# Designing a minibinder against a BrnT family toxin

The target is a BrnT family toxin from Paraburkholderia, and the sequence used here may cover just one domain of it.

Target sequence: MYNKSNGIEFDPAKDQINRSKHGVSLALAESFEWDSALDALDDRYAYGEPRFIAYGLISDRVYCLVYTLRGETLRAISLRKANKREVNDYVEQAHYRDAE

The binder starts as a helical miniprotein of 81 residues: QPSQDEHVEIILERFGDVFREGYSPRQTRLFAILGERYLTSKNPERVDRIARAVLNAIADGTLALDEDAEADAADAEEAAQ

The predicted pose of the binder on its target:
């Protein structure tokens, strides 16, 4: 399980793109709730480094976070609200218990 | 489905303001899942958090009535390119 206290980082250029494109800062990933998240390796492209995609809650909304790990630090790449299909899938697949 | 109607009613009773705008078949399915989870889950607080996230997605138009439902699939496909 990712330890939130280890912090997050992001490229300022990526953050500017994310705010322009999705209306949210990558810094918001600090508030991502991991204990109810669904995550997996993102193998859609040859990224040159492992990437992960997670669906989870920030406040009272489902978000989609794309990230990589640099040691114990999460590097946020993209963050946006989940779309309709992603919310549907999250509701069906979420873990409704406290922990894994 | 009488059990699905009962599950949907759990959500509608807890979140009465959802009634103001009506709801679509897709929203009804989500409510049925969440209502069933309220009855069976060992963590009702998590069910409540997810239900609130669904209601907020309805409020901001992400889960609007079905007639504009297909527009958001293109974003996931574009990311795959």
């Amino acid at each position: 399980m990712y330890n939130k206290s280890n912090g997050i980082e992001f490229d300022p250029a990526k953050d500017q793109i994310n705010r322009s494109k999705h209306g949210v800062s990558l810094a918001l990933a600090e508030s991502f709730e991991w204990d109810s998240a669904l995550d997996a390796l993102d193998d859609r492209y040859a990224y040159g480094e492992p990437r992960f995609i997670a669906y989870g809650l920030i406040s009272d909304r489902v978000y989609c976070l794309v990230y990589t790990l640099r040691g114990e630090t999460l590097r946020a790449i993209s963050l946006r609200k989940a779309n309709k299909r992603e919310v549907n899938d999250y509701v069906e697949q979420a873990h409704y218990r406290d922990a894994e | 489905q009488p059990s699905q109607d009962e599950h949907v009613e759990i959500i509608l009773e807890r979140f009465g303001d959802v009634f103001r705008e009506g709801y679509s078949p897709r929203q009804t399915r989500l409510f049925a899942i969440l209502g069933e989870r309220y009855l069976t889950s060992k963590n009702p607080e998590r069910v409540d958090r997810i239900a609130r996230a669904v209601l907020n997605a309805i409020a901001d138009g992400t889960l609007a009535l079905d007639e504009d439902a297909e527009a958001d699939a293109a974003d996931a496909e574009e990311a795959a390119q």

The site combines charged and nonpolar surfaces. Target residues E33 and D60 form an acidic patch beside L57, while R61 and K81 offer positive charge. Toward the target's C terminus, a helix presents V87, Y90 and V91, followed by a loop carrying Y96. The binder meets these mainly with helices 2 and 3.

All structures and binding effects described here are computed, so however plausible they seem, none is a measurement. Each variant is made from the best design so far, called the reference, and compared with it.

1. Q: If I introduce L65→A, does predicted binding go down? A: No, it goes up. The leucine, in a binder loop, has no lasting contact with the target, and alanine only grazes target K84. Elsewhere, binder L34 meets target Y96, binder A57 replaces N56 against target R61, and binder E78 hydrogen-bonds to target H22. The benefit may therefore be indirect. L65→A is carried forward.

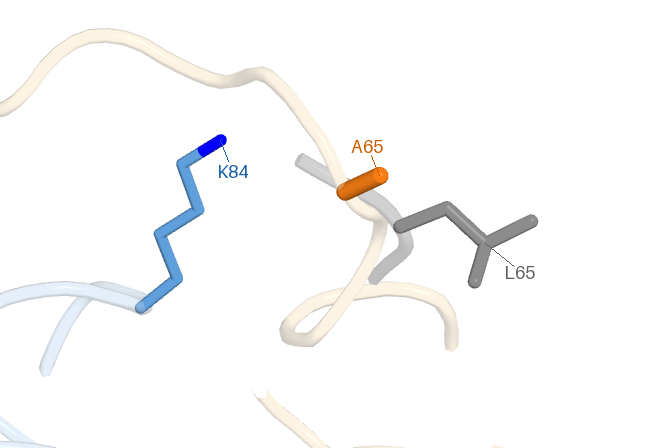
L65→A near target K84, with the old binder laid onto the new pose, the old side chain in gray, the new one in orange and the target in blue. Dashes in these pictures mark polar contacts in a single prediction; a bond that most other predictions lack is treated as absent in the text.

2. Q: Is R49→D harmful or helpful? A: Harmful, according to the prediction. On binder helix 3, R49 forms salt bridges with target E33 and D60 and rests against target L57. Aspartate gives these up and puts a negative charge beside both acids, which probably repel it. Several binder contacts with target Y96 also vanish. The reference stays.

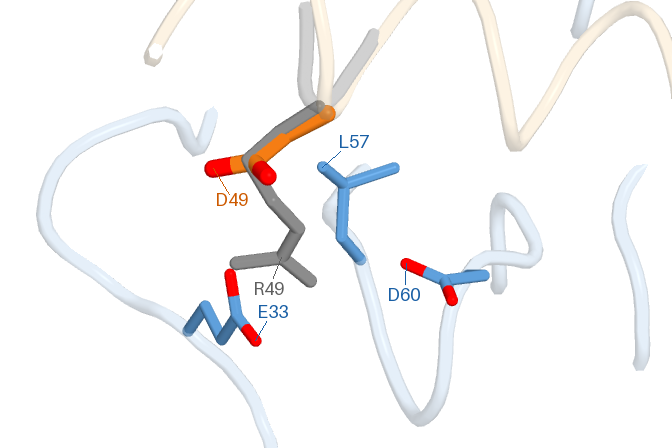
R49→D with target E33, L57 and D60.

3. Q: Should R46→F be considered a gain-of-binding variant? A: Yes, it is predicted to gain binding. The helix 3 arginine lies against target S36 and Y96, hydrogen-bonds to the backbone of H95 and R97, and pairs with D98. Phenylalanine loses the polar links but keeps the packing and adds target A94. This spot seems to suit an aromatic ring, even at the cost of a salt bridge. R46→F joins the reference.

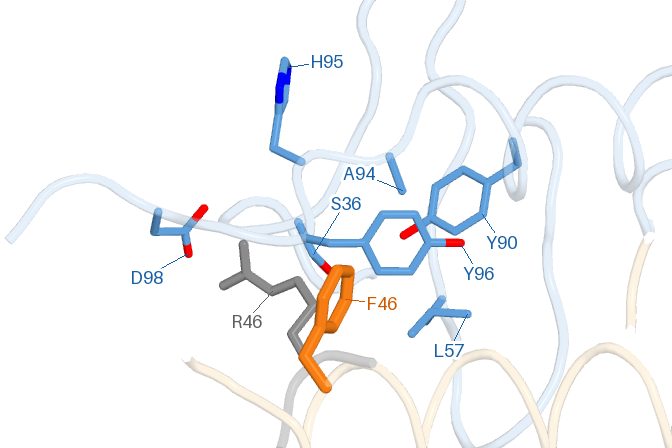
R46→F among target residues including S36, A94, Y96 and D98.

4. Q: Does Q4→E leave the binder binding better or worse than the reference? A: Neither; predicted binding looks about equal. Position 4 is on binder helix 1, where neither side chain keeps in touch with the target, so the new charge presumably has little to act on. The mutation is not kept.

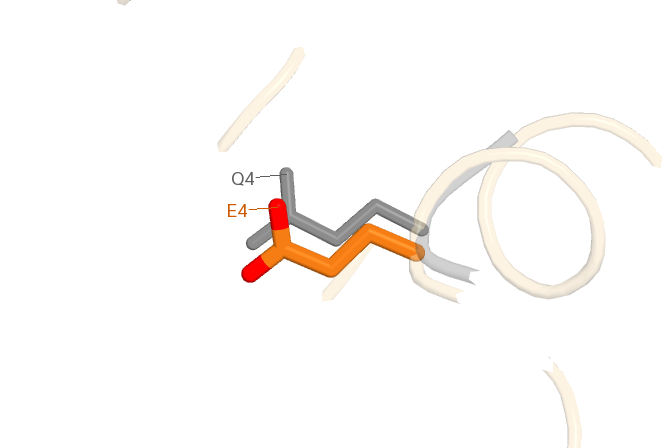
R-group view of Q4→E, with no target residue close enough to draw.

5. Q: What is the verdict on R49→M: tighter, looser or the same binding? A: Much looser, as modelled. Methionine still lies against target L57 and touches E33, but it cannot make arginine's salt bridges to target E33 and D60, and the hydrogen bond to the target S59 backbone goes too. Binder D60 also loses its bridge to target K81. A long, flexible side chain alone appears insufficient, and R49 stays.

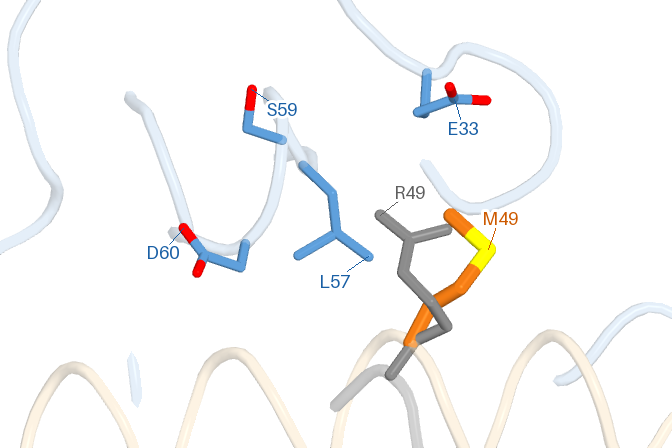
R49→M with target E33, L57, S59 and D60.

6. Q: If R52→Y were the only difference from the reference, would binding remain the same? A: Yes, it is expected to stay about the same. Both residues lean on target D60 from binder helix 3. This arginine has no salt bridge to lose, which may be why tyrosine can stand in for it. The reference is unchanged.

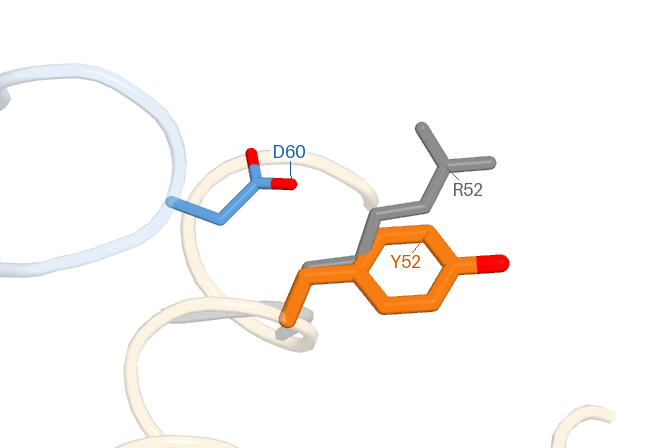
R52→Y beside target D60.

7. Q: So if I introduce R49→K and D60→S, does binding go down? A: Yes, predicted binding drops sharply. Lysine keeps the bridge to target E33 and the contact with L57, but loses target D60 and S59. Further along helix 3, binder D60 trades its salt bridges with target R61 and K81 for a serine hydrogen bond to R61. The pose shifts as well. Both mutations remove charge pairing, so neither can take the blame alone, and both are dropped.

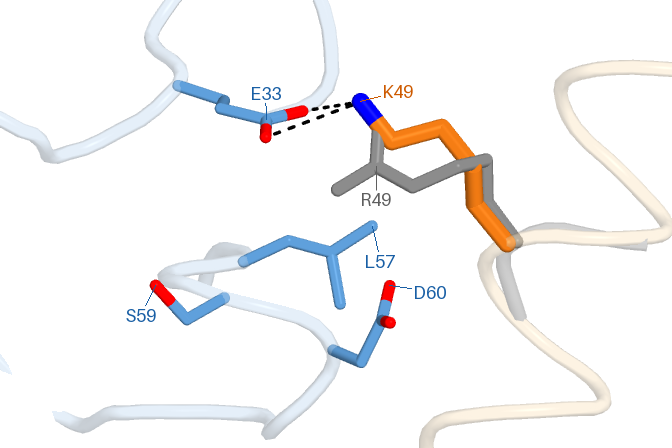
R49→K with target E33, L57, S59 and D60.

8. Q: Is R49→W harmful or helpful? A: Harmful, the modelling suggests. Tryptophan preserves only the packing against target L57. The binder shifts, and its R37, S41 and V47 lose their hold on target Y96. Bulk seems a poor substitute for arginine's polar contacts, and the variant is set aside.

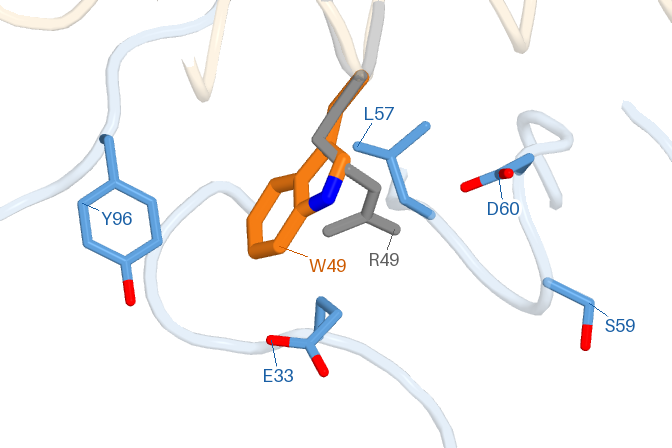
R49→W with target E33, L57, S59, D60 and Y96.

9. Q: Should K42→Q with I50→R be considered a gain-of-binding variant? A: No, it is predicted to lose a great deal of binding. Binder loop position 42 touches target E100 either way. On helix 3, I50 nestles against target Y90 and Y96, whereas arginine keeps Y90 but leaves Y96 for A94 and a salt bridge to D98. Binder R37 and S41 lose target Y96 too. Charge in a nonpolar contact is a plausible cause, though the mutations are not tested separately. Neither is kept.

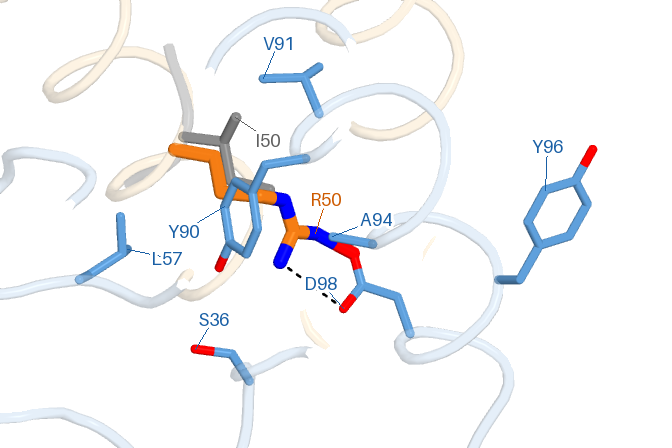
I50→R among target residues including Y90, A94, Y96 and D98.

10. Q: Does R49→Y leave binding better or worse than the reference? A: Far worse, by prediction. Tyrosine lies against target L57 and D60 but has no positive charge for the acidic patch, and the hydrogen bond to target S59 is gone. Covering the patch apparently cannot replace pairing with it. The reference keeps R49.

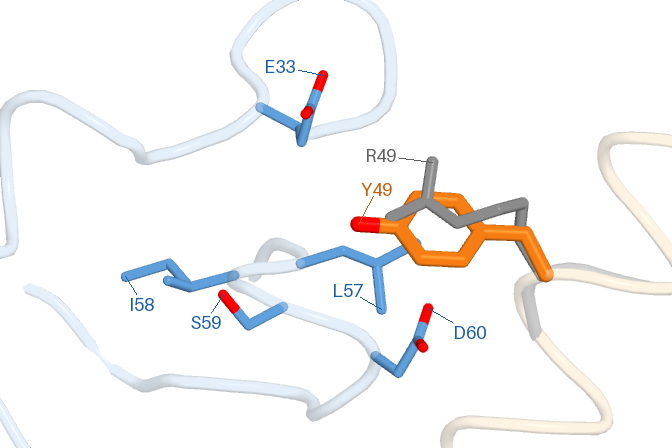
R49→Y with target E33, L57, I58, S59 and D60.

11. Q: What is the verdict on L63→I: tighter, looser or the same? A: Computed binding is much looser. In this binder loop, leucine touches target K84, and isoleucine touches both K84 and V87. Neighboring binder T62 loses its hydrogen bond to target R61. Branching nearer the backbone might disturb the loop, but the contacts do not explain so large a loss. L63 stays.

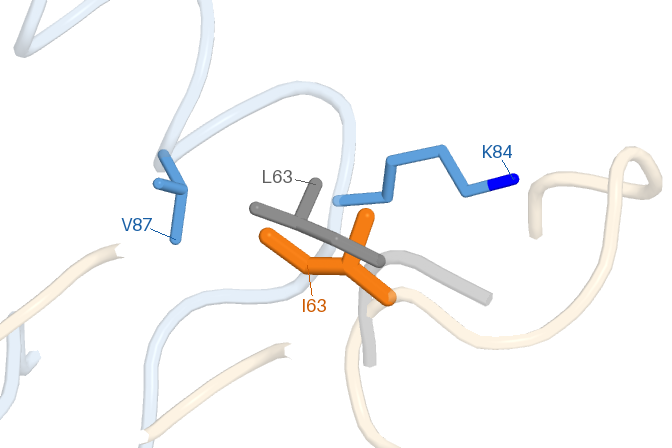
L63→I with target K84 and V87.

12. Q: If F46→P and D68→W were the only differences from the reference, would binding remain the same? A: No, it is predicted to fall steeply. In the reference, binder F46 sits against target S36, A94 and Y96, while binder loop residue D68 just brushes target K84. The variant cannot be placed reliably on the target, so its contacts are unknown. Proline removes the aromatic ring and could distort helix 3, but the tryptophan may also contribute. Both are discarded.

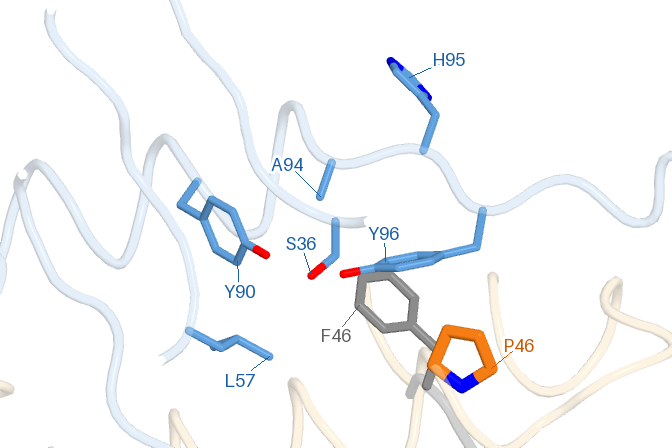
F46→P among target residues including S36, A94 and Y96.

13. Q: If I introduce L12→F and N43→D, does binding go down? A: No, the prediction has it going up. Position 12, on binder helix 1, has no steady partner on the target before or after. Binder loop position 43 moves from grazing target Y96 to grazing R97, and binder S41 switches its hydrogen bond from the backbone of target Y96 to that of R97. An acid near that arginine may help, but the credit belongs to the pair. Both enter the reference.

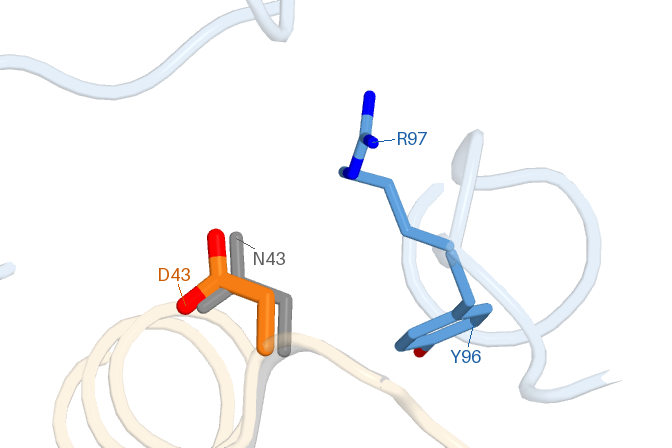
N43→D with target Y96 and R97.

14. Q: Is R37→Y together with T62→S harmful or helpful? A: Very harmful, as computed. On binder helix 2, R37 lies against target Y96 and pairs with D98. Tyrosine instead contacts target A94, H95 and D98, with hydrogen bonds replacing the salt bridge. In the binder loop, serine keeps threonine's hydrogen bond to target R61 but loses N83. The pose shifts, and binder T40 and S41 lose their bonds to the target backbone. Either mutation could be responsible, and neither is kept.

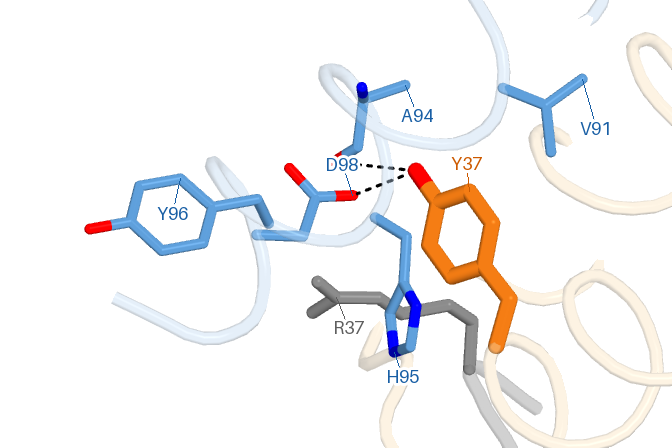
R37→Y with target V91, A94, H95, Y96 and D98.

15. Q: Should T28→L be considered a gain-of-binding variant? A: Yes, it gains predicted binding. Neither residue at this position on binder helix 2 holds a contact with the target. Binder L63 now reaches target V87, but the unfavorable L63→I variant also touches V87, so the contacts offer no clear explanation. Leucine's greater preference for helices might steady the binder. T28→L is carried forward.

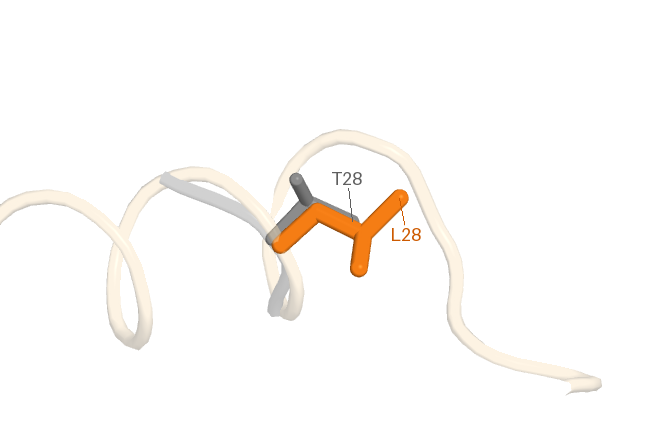
T28→L, with no target residue near enough to show.

16. Q: Does F46→E leave binding better or worse than the reference? A: Far worse, in the model. Glutamate keeps target S36, loses A94 and Y96, and brings a negative charge close to target D98. Backbone hydrogen bonds from binder T40 and K42 to target A99 and R97 also disappear. Lost packing and repulsion probably both count, and F46 stays.

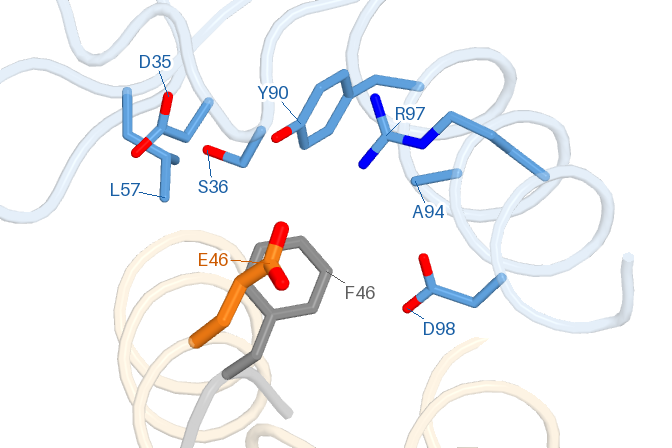
F46→E among target residues including S36, A94, R97 and D98.

The best design overall is variant 15, which carries L12→F, T28→L, N43→D, R46→F and L65→A. It is predicted to bind far better than the starting design, and its interface is modelled with confidence.

Final sequence: QPSQDEHVEIIFERFGDVFREGYSPRQLRLFAILGERYLTSKDPEFVDRIARAVLNAIADGTLAADEDAEADAADAEEAAQ

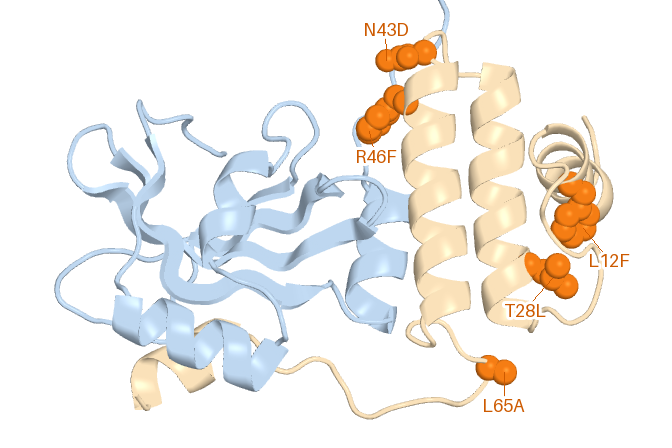
The whole final complex, with the target in pale blue, the binder in pale orange and the side chains that differ from the start as orange spheres.

So what does this target want from a binder? The predictions most clearly favor arginine at binder position 49, where it bridges target E33 and D60 and hydrogen-bonds to the S59 backbone. No replacement tried reproduces that combination. They also favor nonpolar packing around target Y96, with phenylalanine at binder position 46 and, on the weaker evidence of a paired mutation, isoleucine at 50. Binder L30, I33 and L34 cover target V91, though they are never varied.

Around that packing, the favored design pairs binder R37 with target D98 and binder D60 with target R61 and K81, both tested only alongside other mutations. Binder residues 40 to 42 hydrogen-bond to the backbone of the target's tail, and leucine is preferred over isoleucine at binder position 63. Binder positions 4 and 52 tolerate the swaps tried, while 28 and 65 show that predicted gains can come with little or no direct contact.

The predictions argue against acids at binder positions 46 and 49 and against uncharged bulk at 49. More tentatively, they also disfavor proline at 46 and arginine at 50.